# Shaping a nanobody against a phosphotyrosine phosphatase domain

The target is a phosphotyrosine protein phosphatase I domain-containing protein from a Syntrophobacteraceae bacterium: MDEVQRKILFVCYGNACRSIMAEALARHYLGSSIQAASAGIAPLGHIPENTLLVLEELEVPSMGLHSKSIDAVPLDRFDCIINLSDMPLQAFIPRRFHDKVVDCHIQDPFGGSLDTYRKTRDLIEQVITNKLSGW

The starting binder is a nanobody of 118 residues: EVQLQASGGGLVQPGGSLRLSCAASGITVGDYHMSWYRQAPGKQREVVATILIFGKIGYQDSVEGRFTISRDMAKNTVYLQMNSLKPEDTAVYFCNALRTGPDYRNYWGQGTQVTVSS

Modelled complex:
Amino acid sequence: MDEVQRKILFVCYGNACRSIMAEALARHYLGSSIQAASAGIAPLGHIPENTLLVLEELEVPSMGLHSKSIDAVPLDRFDCIINLSDMPLQAFIPRRFHDKVVDCHIQDPFGGSLDTYRKTRDLIEQVITNKLSGW
Amino acid sequence: EVQLQASGGGLVQPGGSLRLSCAASGITVGDYHMSWYRQAPGKQREVVATILIFGKIGYQDSVEGRFTISRDMAKNTVYLQMNSLKPEDTAVYFCNALRTGPDYRNYWGQGTQVTVSS
């Protein structure tokens, strides 16, 4: 199998929960196959403790992760944009990138309990390991 | 009960203008991400404009510069000002209110028909 690293951008609303988890999990499980990054439509600007805690429970590294706007991301450099939010991402990115978008809605855990964050993490882990592993 | 009442559609010539209104009851528009979608015959429904809870606005490229989304908190109403209308803007336009997170809510209004034809 060729060692072609595909570049994948995970997008959610705040780039604080879902897309941070996805970036971390994708690096951890698929880092030899893909390059992962993340962004938010309306970035929170920091990563909630619960996001980091649920990654730590699985011993998934979170070094270097930070909350950032999709407006600051060079979208042309990515092969795929995975929309983890239920927001209409097409309203927030140029039309020339719409063909790169794959919608994969996962419920936003923000404002929920730690257990809500765990469930979100587990759903994202399943997406990463089951749907993206053969990319 | 939550209702999103969309109105303001009609028949207009190319280059004309229309203003759509989405009057909300049962929710406060400022607590929701508010969007306009449209669906032309035989096409999939597509987002036209979105105004987020905190005020960030996004437009589909094909309408940017011609359409303006706004909200009036006092009237609990969201608007879509449509200028320089083109035949390809012909569609049924729908209002949407979305709240994300553990208290997920997703409400749709009934559509209003916009027809741009000479």

The site centers on the target's Y13 and a stretch running from D86 to R95, with I41, D71 and Q107 nearby. The nanobody meets it with all three CDR loops and part of its framework. Numbering is sequential along each chain and follows no antibody scheme.

Every structure here is a model, and every effect on binding is computed from those models, not measured. Each round edits the parent sequence, meaning the best design so far, and is compared with it.

## The CDR1 and CDR3 margins

We begin with S to M at position 35 and T to R at position 100. The binder's S35 only grazes the target's P88, while T100 sits lightly against D86, M87 and D108. Would you expect tighter or looser binding from this variant?

Looser, by the prediction, so the parent sequence stays. The model finds no convincing placement for the variant, which leaves no new contacts to read. Both side chains grow and either might crowd the interface, but we cannot separate their effects.

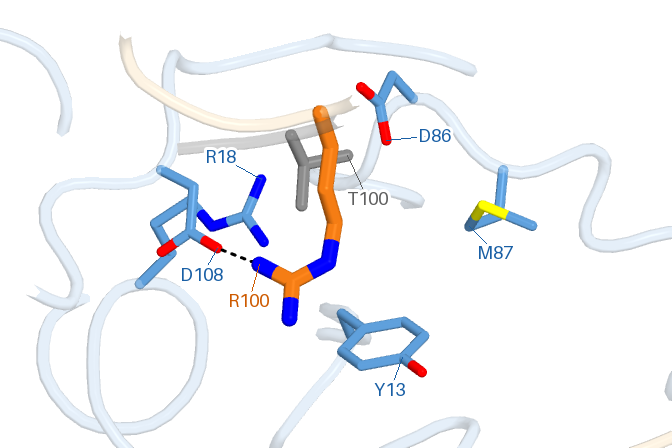
T to R at position 100 near the target's Y13, D86, M87 and D108, with the old side chain gray, the new one orange and target residues blue, as in all the close-ups. The close-ups each come from a single predicted structure, whose polar contacts are dashed; the text follows the consensus of the predictions, so the two can differ.

## CDR2 beside Y13, A42 and F92

Take F to V at position 54, where the binder's ring makes only slight contact with the target's Y13. Is this variant predicted to be the better binder?

Yes, by a large margin, and it becomes the parent sequence. V54 brushes Y13 and A42, hardly enough to explain such a gain. Perhaps a compact side chain lets CDR2 settle more easily than a bulky ring does.

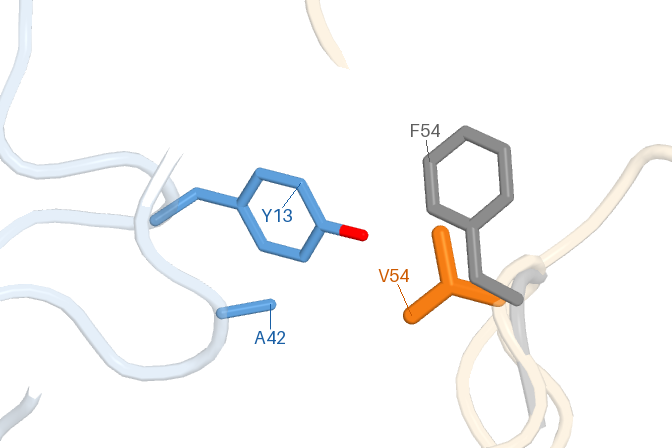
F to V at position 54, with the target's Y13 and A42.

Now try V to I at position 54, adding one carbon to the residue that brushes Y13 and A42. Which direction does the predicted affinity move?

It stays about where it is, and we keep V54. I54 rests more fully against the target's A42 without any evident reward. The position seems content with either branched aliphatic residue.

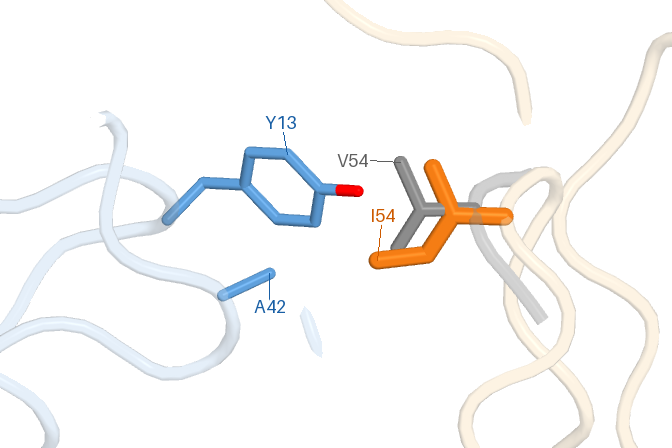
V to I at position 54, with the target's Y13 and A42.

The next round pairs T to S at position 50 with L to E at position 52. The binder's T50 lies against the target's P88 and F92, and L52 against Y13 and F92. Does the model see any binding benefit?

None. The pair is a large predicted liability, gives no reliable pose and is dropped. One edit removes a methyl group from a hydrophobic patch and the other brings a charge into it. Burying a carboxylate is usually costly, though this round cannot assign the blame.

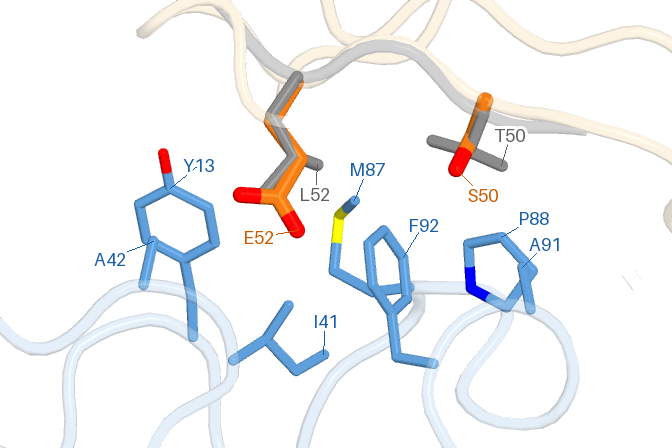
L to E at position 52 and T to S at position 50, laid onto the parent's pose near the target's Y13, M87, P88 and F92.

## Around D86 and M87

Consider Y to R at position 104 in CDR3, where the tyrosine makes a hydrogen bond to the target's D86. Can you tell me whether the variant should hold on more tightly or more loosely?

More tightly, the model says, and R104 is carried forward. It forms a salt bridge with D86 and leans on the target's H105. The likely reason is that arginine can still donate hydrogen bonds while also answering the aspartate's negative charge.

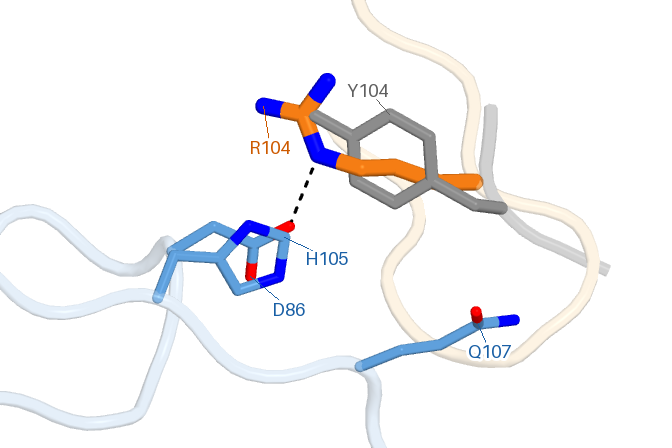
Y to R at position 104, with the target's D86, H105 and Q107.

In CDR1, the binder's H33 nestles against the target's Y13 and M87. Does H to F at position 33 give a better predicted binder?

No, a worse one, so H33 stays. F33 touches the same two residues, and the contacts alone do not explain the loss. Phenylalanine is somewhat larger and lacks histidine's polar nitrogens, and either difference could matter beside a tyrosine hydroxyl.

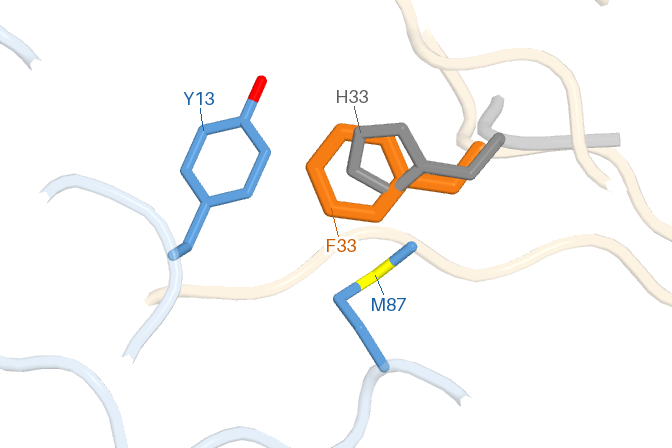
H to F at position 33, with the target's Y13 and M87.

The binder's L98, in CDR3, rests on the target's D86. Which way does the computed affinity go with L to F at position 98?

Sharply downward, and the edit is discarded. F98 reaches M87 as well as D86, but the backbone of the binder's P102 loses a hydrogen bond to the target's Q107. The ring plausibly pushes CDR3 out of position, so an added contact here comes at a price farther along the loop.

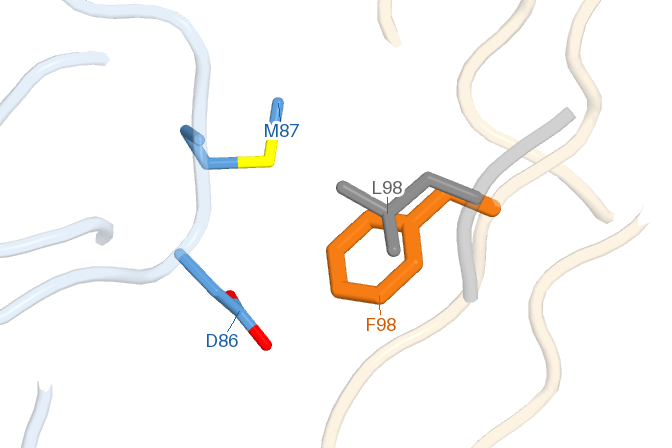
L to F at position 98, with the target's D86 and M87.

## Light contacts along D86 to F92

The binder's G58, in CDR2, just skims the target's A91 and F92. Is any binding benefit predicted from G to N at position 58?

No, it is predicted to do serious harm, and G58 remains. The variant cannot be placed with confidence. Next door, the binder's Y59 makes a backbone-to-backbone hydrogen bond with A91, so the chains run close together and may leave no room for a side chain.

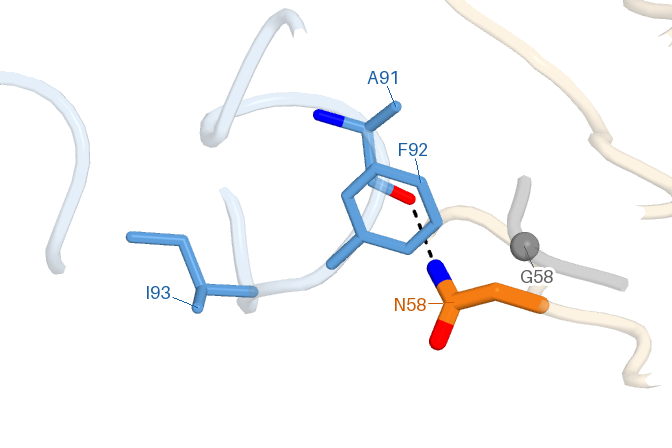
G to N at position 58, with the target's A91, F92 and I93.

Return to CDR3 for T to A at position 100. In this parent sequence the threonine has only glancing contact with the target's D86 and M87. Would you say the modelled binding tightens or loosens?

Neither: it is about the same, and T100 is retained. A100 grazes D86 and D108, while the binder's framework Y37 picks up a contact with P88. In this setting the threonine apparently contributes little that alanine cannot.

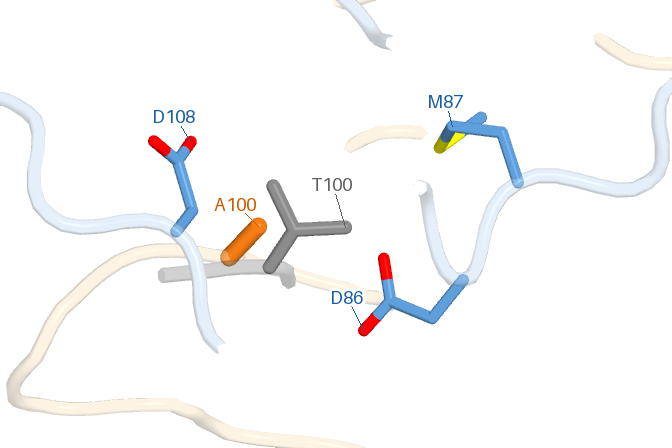
T to A at position 100, with the target's D86, M87 and D108.

Next comes S to K at position 35, replacing the small residue at the fringe of the target's P88. Is this one predicted to bind better?

No, far worse, with no trustworthy pose, so we keep S35. Both variants with a long side chain here, methionine earlier and lysine now, have lost their pose. That suggests a tight space, although only lysine is tested alone.

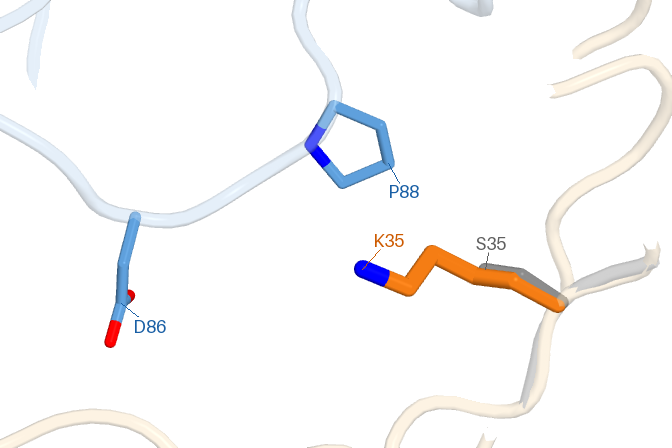
S to K at position 35, laid onto the parent's pose near the target's D86 and P88.

## CDR1 and CDR3 across Y13 and D86

Now try H to N at position 33, again replacing the ring that lies against the target's Y13 and M87. Where does the predicted affinity head?

Upward, and this variant becomes the parent sequence. N33 makes a hydrogen bond to Y13 and keeps the M87 contact, while the binder's Y37 settles onto P88. Set beside the phenylalanine result, this suggests that the spot prefers a short polar group to a ring.

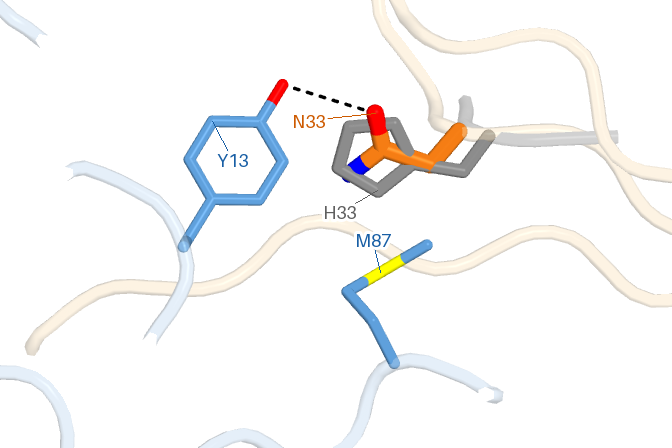
H to N at position 33, with the target's Y13 and M87.

This round combines Y to R at position 59 with L to V at position 98. The binder's Y59 bonds through its backbone to the target's A91, and L98 sits on D86. Any predicted benefit?

No benefit and no harm, so neither edit is kept. R59 preserves the backbone bond, which needs no particular side chain. V98 only brushes D86 and M87, and the binder's N33 gains some packing on Y13. Both edits may be tolerated, or their effects may cancel.

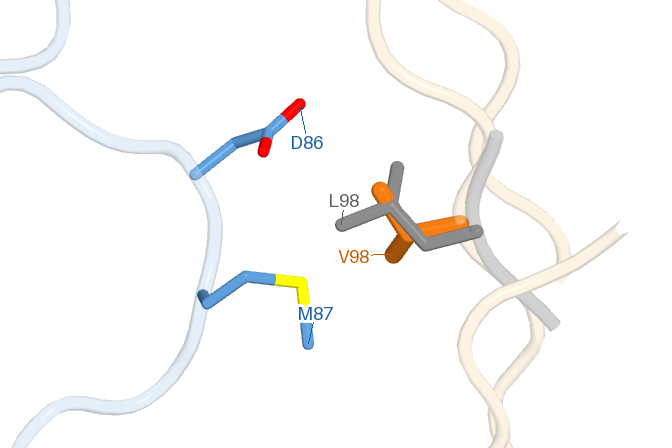
L to V at position 98, with the target's D86 and M87.

Suppose we make R to Y at position 104, restoring the original residue where arginine now pairs with the target's D86 and touches H105. Would you expect a tighter or a looser complex?

A looser one, as computed, and R104 stays. The tyrosine scarcely reaches D86 or H105, and the salt bridge is gone. Arginine now comes out ahead in two backgrounds, which strengthens the inference that its charge matters.

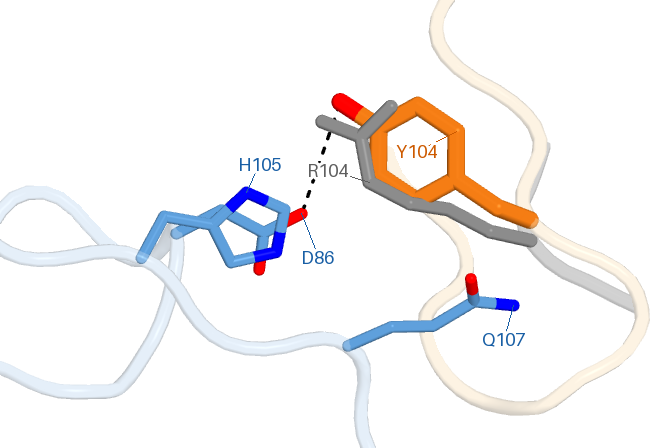
R to Y at position 104, with the target's D86, H105 and Q107.

Take N to D at position 33 together with L to Q at position 98. The binder's N33 bonds to the target's Y13 and touches M87, while L98 rests on D86. Is the pair predicted to make a better binder?

Yes, and both edits go forward. D33 keeps the hydrogen bond to Y13 and lies against both Y13 and M87. Q98 bonds to the backbone of D86, which leucine's side chain cannot do, and also contacts M87. Elsewhere in the binder, T100 gains contact with Y13 as L52 loses it. Better polar pairing is a reasonable explanation, but neither edit can claim the gain alone.

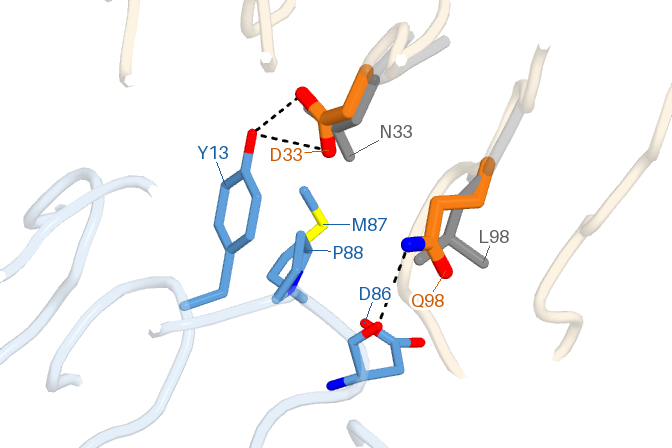
N to D at position 33 and L to Q at position 98, with the target's Y13, D86, M87 and P88.

## Y13 and the D108 loop

In the new parent sequence, T100 lies against the target's Y13 and D108 and makes a hydrogen bond to D108. Which direction does the predicted affinity take with T to I at position 100?

Steeply downward, so T100 stays. I100 still touches Y13 but loses D108, having no hydroxyl to offer. Why was alanine harmless earlier? Probably because the threonine had no such bond to lose in that background, and alanine adds no bulk.

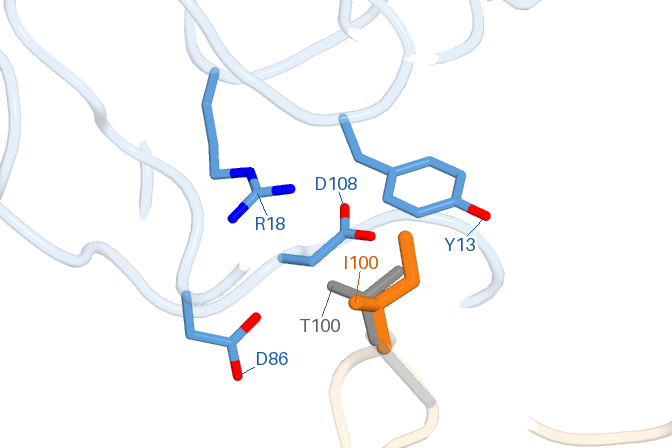
T to I at position 100, with the target's Y13, R18, D86 and D108.

The binder's D33 bonds to the target's Y13 and packs against Y13 and M87. D to E at position 33 keeps the charge and adds one methylene. Does the model find any benefit?

None; the predicted loss is large, and D33 remains. E33 makes the same contacts, so they do not account for the drop. The binder's T100 does come away from Y13, hinting that the longer side chain disturbs its neighbors. Length seems to matter here as well as polarity.

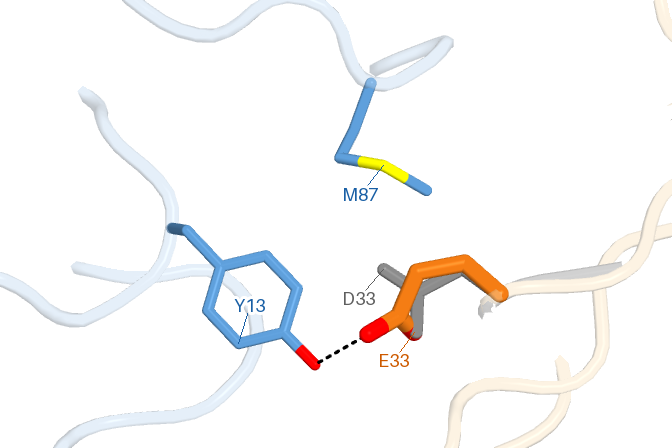
D to E at position 33, with the target's Y13 and M87.

Consider T to Y at position 100 with P to I at position 102. The binder's T100 touches the target's Y13 and bonds to D108, while P102 lies on P109, F110 and T116. Tighter or looser, would you say?

Much looser in the prediction, and the parent sequence stands. Y100 contacts Y13, D86 and M87 but lets go of D108. I102 makes a backbone bond with F110 and touches G111 and G112. The binder's G101 also gains a backbone bond to D108, and L52 reaches M87. However, Q98 loses its hold on D86 and M87, and R104 no longer packs on D86. CDR3 appears to rearrange at the expense of its anchors, and either edit could be responsible.

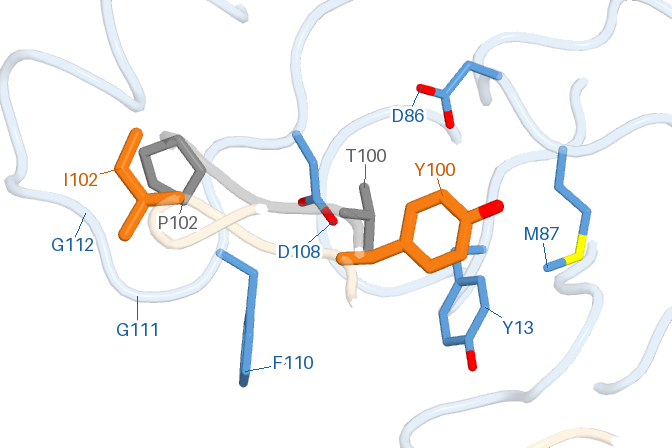
P to I at position 102 and T to Y at position 100, with the target's Y13, D86, M87, D108, F110, G111 and G112.

## The whole interface

The best design overall carries D33, V54, Q98 and R104: EVQLQASGGGLVQPGGSLRLSCAASGITVGDYDMSWYRQAPGKQREVVATILIVGKIGYQDSVEGRFTISRDMAKNTVYLQMNSLKPEDTAVYFCNAQRTGPDRRNYWGQGTQVTVSS

It is predicted to bind far better than the starting nanobody, and its interface is modelled with confidence.

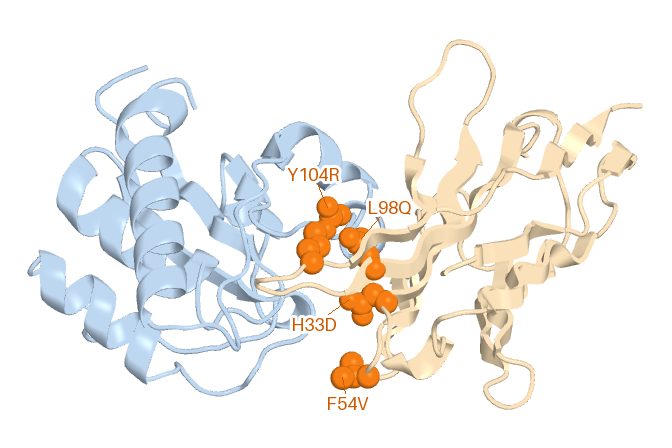
The final complex, with the target pale blue, the binder pale orange and the side chains that differ from the start as orange spheres.

What does this target want? Around its Y13, D86 and D108, the predictions favor well-fitted polar partners. The binder does best with a short side chain at 33 that bonds to Y13, and with arginine at 104 to pair with D86. Glutamine at 98, adopted together with D33, bonds to the D86 backbone, and threonine at 100 bonds to D108.

Along the target's P88 to F92, the favored design keeps hydrophobic packing from the binder's Y37, V47, T50 and L52, plus a backbone bond from position 59. The binder's K56 pairs with D71, D61 meets R95, and P102 lies on P109 and F110, though none of these three is tested alone. Position 54 favors valine or isoleucine over phenylalanine.

Above all, the predictions discourage misplaced bulk: a long side chain at 35, asparagine in place of G58, phenylalanine at 33 or 98, glutamate at 33, or a residue larger than threonine at 100. They also caution against making the patch at 50 and 52 more polar. On this surface, fit appears to count for more than size.